Interviewer: A tyrosine near the target's N-terminus sits beside a beta strand open to pairing. The target is a Uma2 family endonuclease from Asanoa, and its partner is a 78-residue minibinder.

The target sequence is: MTTPYSVDALFDMPDDGNRREIFNGSLLVTPPPPLPHAVATANLRDRLYDQAPRHLRVVEGVGVYANEHNYFIPDLVVLPQEVLKGNAPGARPYETLLVVEVVSPSNASNDLVIKRDYYARFKIPEYWIADRRDQSLTILHLGNDDRYADRAVLHPGDVWRSNFPFPLRIDPAEIF

The starting binder is: METTLLEEFTTENGNIVKITKEEVDGRAFLSGHLETAAGRILRMNPEAADDDPERIERVIEFSNKIAKEVAELEAKEQ

The predicted pose of the binder on its target:
Amino acid sequence: MTTPYSVDALFDMPDDGNRREIFNGSLLVTPPPPLPHAVATANLRDRLYDQAPRHLRVVEGVGVYANEHNYFIPDLVVLPQEVLKGNAPGARPYETLLVVEVVSPSNASNDLVIKRDYYARFKIPEYWIADRRDQSLTILHLGNDDRYADRAVLHPGDVWRSNFPFPLRIDPAEIF
Amino acid sequence: METTLLEEFTTENGNIVKITKEEVDGRAFLSGHLETAAGRILRMNPEAADDDPERIERVIEFSNKIAKEVAELEAKEQ
């Protein structure tokens, strides 16, 4: 029997710059990302921000508070502007429209296996994986079976067009 | 998904840290894993595994640091 970490316990830990997330009571600790990760994150945020309607915000490093034993920190989150008015420690999954992870050596296996399962479990409608190693952008959409089933994989020069989470166009060449 | 044990070491407080290589969708990753004395589960510092010895060293070093900090915090709870 394992003793789960809670969000309260997580917030009592030292503020040492490391990212701390909780997956069904298990703690994941990762160091701050390197500069290329931050640049890719900012480029994607800017592309989404330029196209987002005023009622939606594209934010970096916002916690997603699913419950006391599940707390995630996607690289980017798209959510309604009104969610940002409070003092909550994070957005709820039902308040998030899109989460994005930029894959780097420091967090790659978590993004490909763990977060994919958990984001679907908490019904986050869309999950994008921006992979710096091959400059790909993977688009995952939540299906009726609560699994990410509808996806596209884009490489630089491929233009993705969608109406969700808002009317947008994106080419991985603009991110990497 | 395949998981291979690469390294195992014991912290000063007697906790065992395992460094693994995990393969998913043609990509390989290194991670540190620990179950604390209090029965809590940690996973530390995933990095892409490309057979670079420096990446293995970084995962080991970070995992050892975090494991020691958590063990000390748990000791204070007792």
């Amino acid at each position: 029997m394992t003793t789960p970490y809670s969000v309260d316990a997580l917030f009592d830990m030292p503020d040492d710059g490391n990212r701390r997330e909780i997956f069904n009571g298990s703690l994941l600790v990762t160091p701050p990302p390197p500069l290329p990760h931050a640049v890719a994150t900012a480029n994607l945020r800017d592309r989404l921000y330029d196209q987002a309607p005023r009622h939606l915000r594209v934010v970096e490093g916002v916690g997603v508070y699913a419950n006391e034993h599940n707390y995630f920190i996607p690289d980017l989150v798209v959510l309604p502007q009104e969610v940002l008015k409070g003092n909550a420690p994070g957005a709820r999954p039902y308040e998030t429209l899109l989460v994005v992870e930029v894959v780097s050596p420091s967090n790659a296996s978590n993004d490909l296996v763990i977060k994919r399962d958990y984001y679907a479990r908490f019904k986050i409608p869309e999950y994008w994986i921006a992979d710096r190693r091959d400059q790909s952008l993977t688009i995952l959409h939540l299906g009726n079976d609560d699994r990410y089933a509808d996806r596209a994989v884009l490489h630089p020069g491929d233009v993705w067009r969608s109406n969700f989470p808002f009317p947008l166009r994106i080419d991985p060449a603009e991110i990497f | 998904m395949e998981t291979t044990l690469l390294e195992e070491f014991t912290t000063e407080n007697g906790n065992i840290v395992k460094i693994t290589k995990e393969e998913v969708d043609g990509r390989a990753f290194l991670s540190g894993h620990l179950e604390t004395a209090a029965g809590r589960i940690l996973r530390m510092n995933p990095e892409a595994a490309d057979d670079d010895p420096e990446r293995i060293e970084r995962v080991i070093e970070f995992s050892n640091k975090i494991a020691k900090e958590v063990a000390e915090l748990e000791a204070k709870e007792q």

How do they meet?

Designer: The binder's fourth strand makes backbone hydrogen bonds with target L27 and V29, beside that tyrosine, Y5. Its helix lies over target V29 to P31, and its third strand reaches target S109 and D131. Every structure and outcome here comes from prediction, not measurement.

Interviewer: Each step changes the template, the best design so far. What happens with L42V, where the fourth strand's leucine rests against target Y5 and L27?

Designer: The result is a better predicted binder and becomes the template. Valine keeps the same neighbours, so the gain may come from its branched shape, which favors a strand conformation.

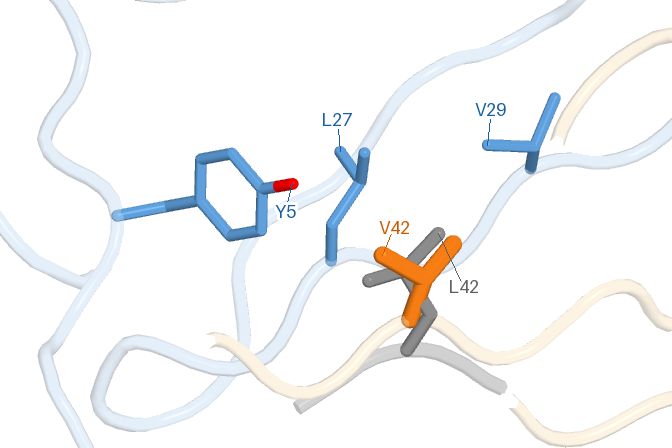
L42V beside target Y5, L27 and V29, with the old side chain gray, the new one orange and target residues blue. Here and below, any dashes link polar atoms that lie close in one sampled model; the discussion ignores those that don't recur across predictions.

Interviewer: And T36Y? That threonine, on the third strand, only grazes target Y5.

Designer: It is a large predicted loss, and T36 stays. No reliable bound arrangement emerges, so there are no new contacts to interpret. Perhaps the ring is too bulky here.

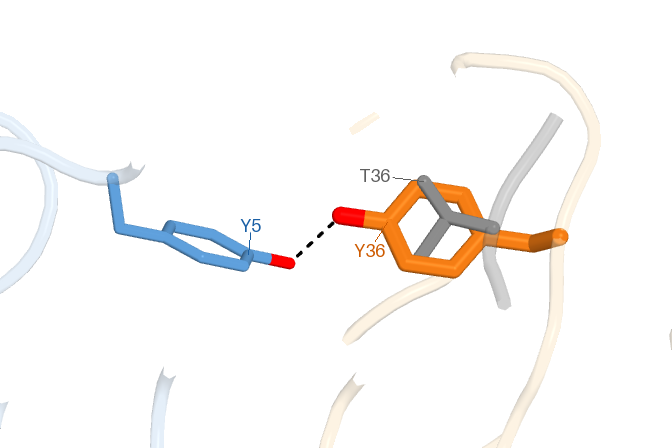
T36Y with target Y5.

Interviewer: On the same strand, F29G removes a ring lying against target S106, N107 and S109. What follows?

Designer: The modelled interaction gets stronger, and the change is kept. Glycine makes only faint contact with target S106, N107 and A108. A large hydrophobic ring probably suits this polar stretch poorly, and removing it may let the surfaces settle together.

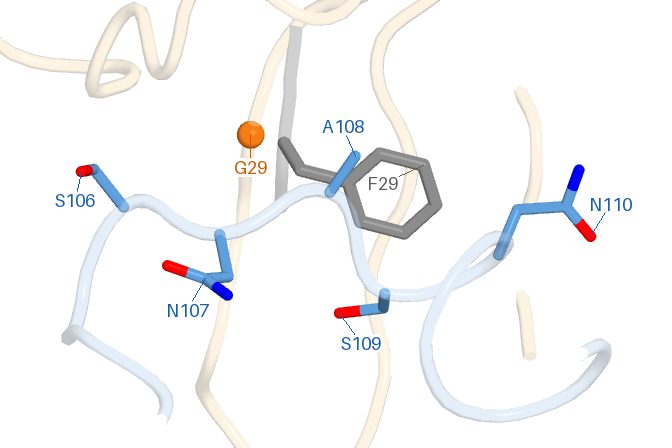
F29G with target S106 through N110.

Interviewer: What about I41L? In the fourth strand, isoleucine touches target T2 and S26 while its backbone pairs with L27.

Designer: It outperforms the template in silico and is carried forward. Leucine keeps the pairing but gives up that packing. Elsewhere, binder M1 and E22 gain contact with target S109 and binder V24 meets target L112, while binder R43 loses a salt bridge to target D111. The benefit may therefore come from a shift in how the whole binder sits.

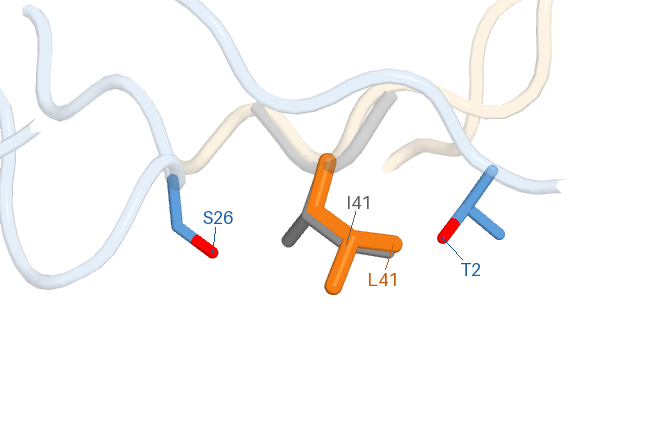
I41L with target T2 and S26.

Interviewer: Binder N45, in a loop, pairs with the backbone of target V29, touches T30 and hydrogen-bonds to N110. How does N45T fare?

Designer: It is predicted to be tolerated, leaving the template as it is. Threonine retains the bonds to target V29 and N110 and leans on N107 instead of T30, apparently an even trade.

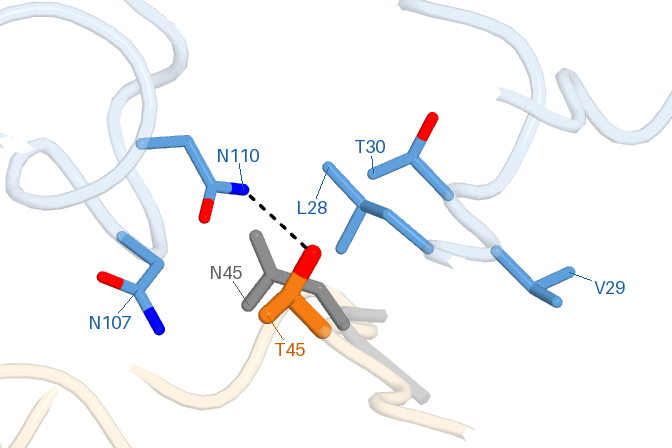
N45T with target L28, V29, T30, N107 and N110.

Interviewer: In the helix, V70 just brushes target Y5 and L27. What does V70M do?

Designer: It gives a poorer predicted binder, so valine stays. Methionine also reaches target M13, but all its contacts remain slight, and binder A49 comes away from target S106. The longer chain may disturb the fit without adding useful packing.

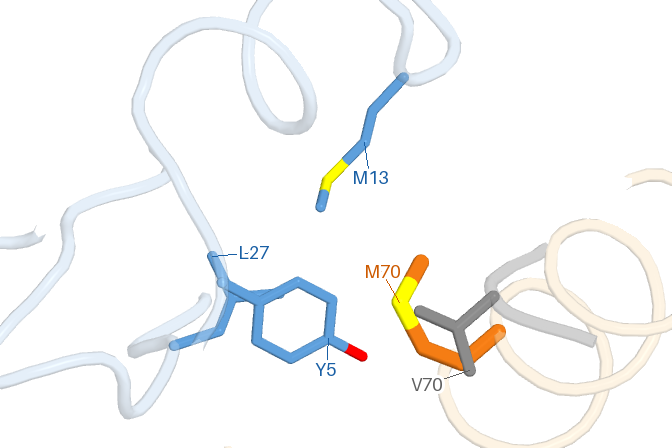
V70M with target Y5, M13 and L27.

Interviewer: And I66E, where the helix's isoleucine sits against target V29?

Designer: The modelled interaction is about as strong as before, and the template keeps I66. Glutamate still touches target V29 and forms a salt bridge with R20, but lies near the negative D16. Binder K65 and E69 lose their bridges to target D16 and R20 respectively, so the effects probably cancel.

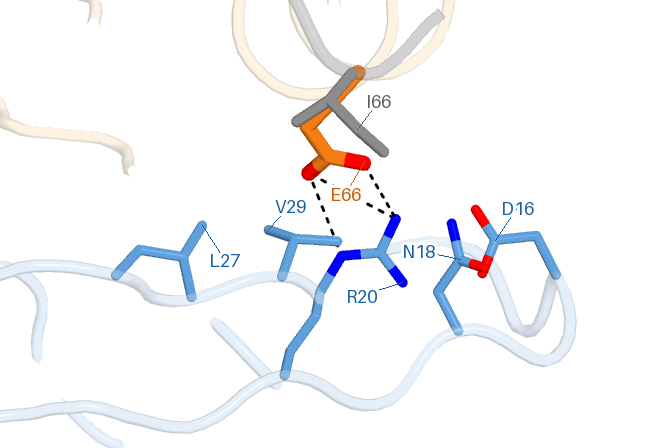
I66E with target D16, N18, R20, L27 and V29.

Interviewer: A turn away, binder F62 covers target N18, V29, T30 and P31. What comes of F62Q?

Designer: It underperforms in silico by a wide margin and is dropped. Glutamine keeps only a glancing contact with target P31, and new hydrogen bonds elsewhere do not compensate. This patch seems to need the ring's broad, nonpolar face.

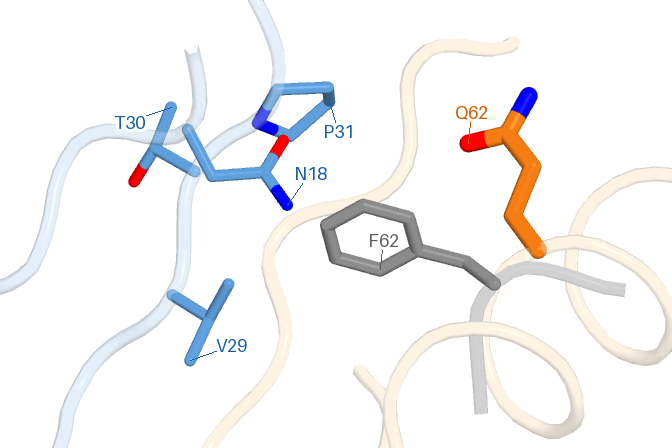
F62Q with target N18, V29, T30 and P31.

Interviewer: Farther along the helix, L73 meets target D12 and M13. How about L73Y?

Designer: There is neither a predicted gain nor a loss, so leucine remains. Tyrosine keeps those neighbours and adds target Y5 and A9. Touching more residues need not help, and the contacts do not show why it makes no difference here.

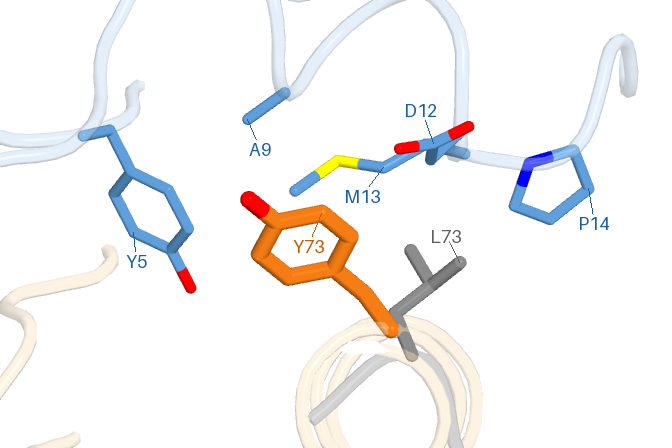
L73Y with target Y5, A9, D12, M13 and P14.

Interviewer: E69Q neutralizes a helix glutamate that touches target P14, forms a salt bridge with R20 and lies close to D16. What is the result?

Designer: It is predicted to be tolerated, but is not adopted. Glutamine stays against target P14 and hydrogen-bonds to D16 and R20. Relief from repulsion plausibly offsets losing both this salt bridge and the one between binder K65 and target D16.

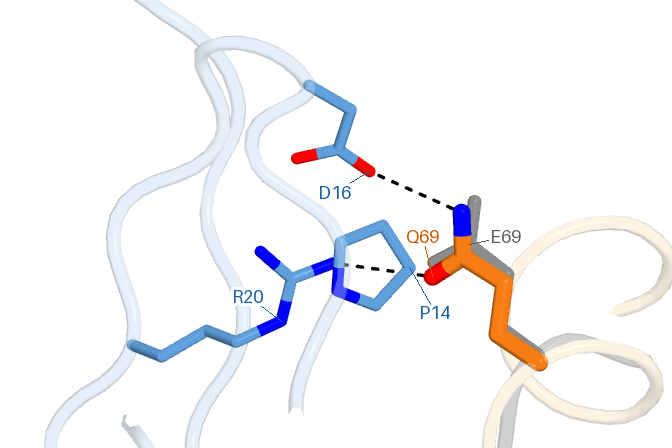
E69Q with target P14, D16 and R20.

Interviewer: E35Q makes the same swap on the third strand, where the glutamate has no lasting contact with the target. Does it matter?

Designer: The modelled interaction gets weaker, and E35 stays. Glutamine skims the target's M1 and T2, while binder D25 and A49 lose contact with target R133 and S106 respectively. The local contacts offer no clear explanation.

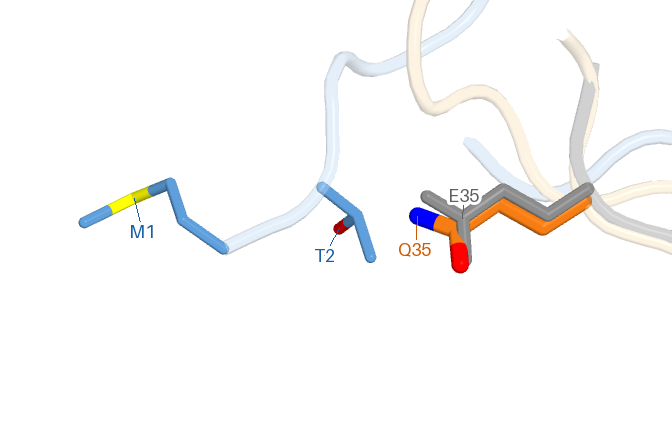
E35Q with the target's M1 and T2.

Interviewer: In the fourth strand, R43 pairs with target L27 and V29, rests on L28 and hydrogen-bonds to S109 and N110. What happens with R43I?

Designer: It performs about equally in silico, so the template is unchanged. Isoleucine loses the bonds to target S109 and N110 but preserves the backbone pairing and the L28 contact, which suggests those matter more at this position.

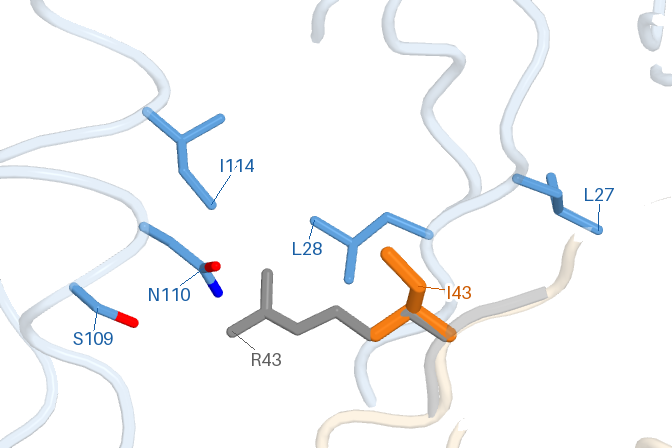
R43I with target L27, L28, S109, N110 and I114.

Interviewer: And A49N, at a loop alanine tucked against target S106?

Designer: That is a predicted loss, and alanine is retained. Asparagine only brushes target P105, and binder D25 loses its backbone hydrogen bond to target R133. The larger, polar group probably cannot sit where the methyl does.

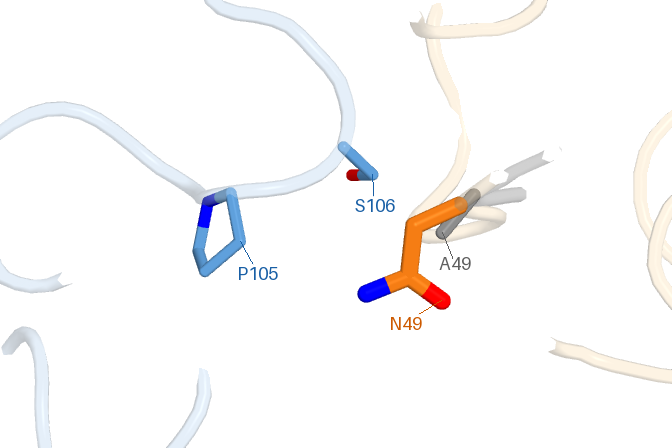
A49N with target P105 and S106.

Interviewer: The binder's own M1 lies against target S109 and V113. What does M1V bring?

Designer: A far poorer predicted binder, so methionine stays. Valine scarcely reaches target N110, while binder E22 loses its hydrogen bond to target S109 and binder V24 moves from target L112 to V113. Methionine's length and flexibility may hold this corner in place against the target helix.

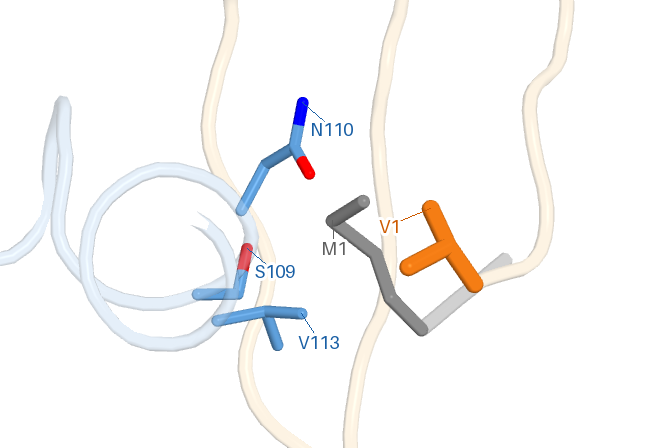
Binder M1V with target S109, N110 and V113.

Interviewer: What about V70E, back at the helix valine lightly touching target Y5 and L27?

Designer: It is predicted to be severely damaging and is not kept. Glutamate gains a salt bridge with target R20 and sits against L27, yet binder M1 leaves target S109 and V113 for N110, and binder E22 loses its bond to target S109. As with methionine here, a longer side chain may shift the binder at the expense of distant contacts. Placing a charge beside hydrophobic residues could add to the cost.

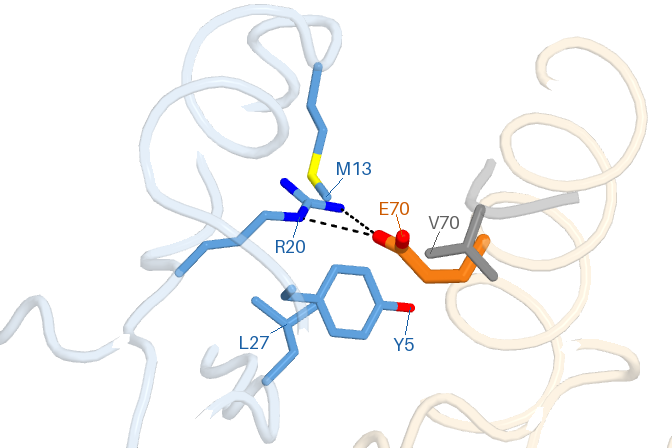
V70E with target Y5, M13, R20 and L27.

Interviewer: Which design comes out best overall?

Designer: The one carrying L42V, F29G and I41L. It is a far better predicted binder than the start, with a confidently modelled interface.

Its sequence is: METTLLEEFTTENGNIVKITKEEVDGRAGLSGHLETAAGRLVRMNPEAADDDPERIERVIEFSNKIAKEVAELEAKEQ

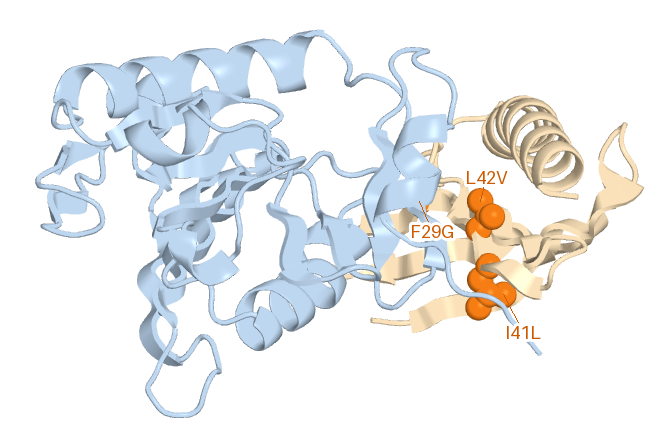
The final complex, with the target pale blue, the binder pale orange and side chains that differ from the start as orange spheres.

Interviewer: So what does this target want from a binder?

Designer: The predictions favor backbone pairing from binder positions 41, 43 and 45 to target L27 and V29, with leucine at 41 and a compact valine at 42 against target Y5 and L27. They favor a broad hydrophobic ring at binder 62, over target V29 to P31, and a long, flexible methionine at binder 1, against target S109 and V113. Facing the target loop around S106, small residues do best: glycine at binder 29 and alanine at 49.

Around that core, binder R27, K65 and E69 form modelled salt bridges with target D131, D16 and R20 respectively. Binder positions 43, 45, 66, 69 and 73 each accept the alternative tried, without predicted gain. The things to avoid in the binder are tyrosine at 36, glutamine at 35 or 62, valine at 1, bulk at 29 or 49, and longer side chains at 70, even one that offers a new salt bridge.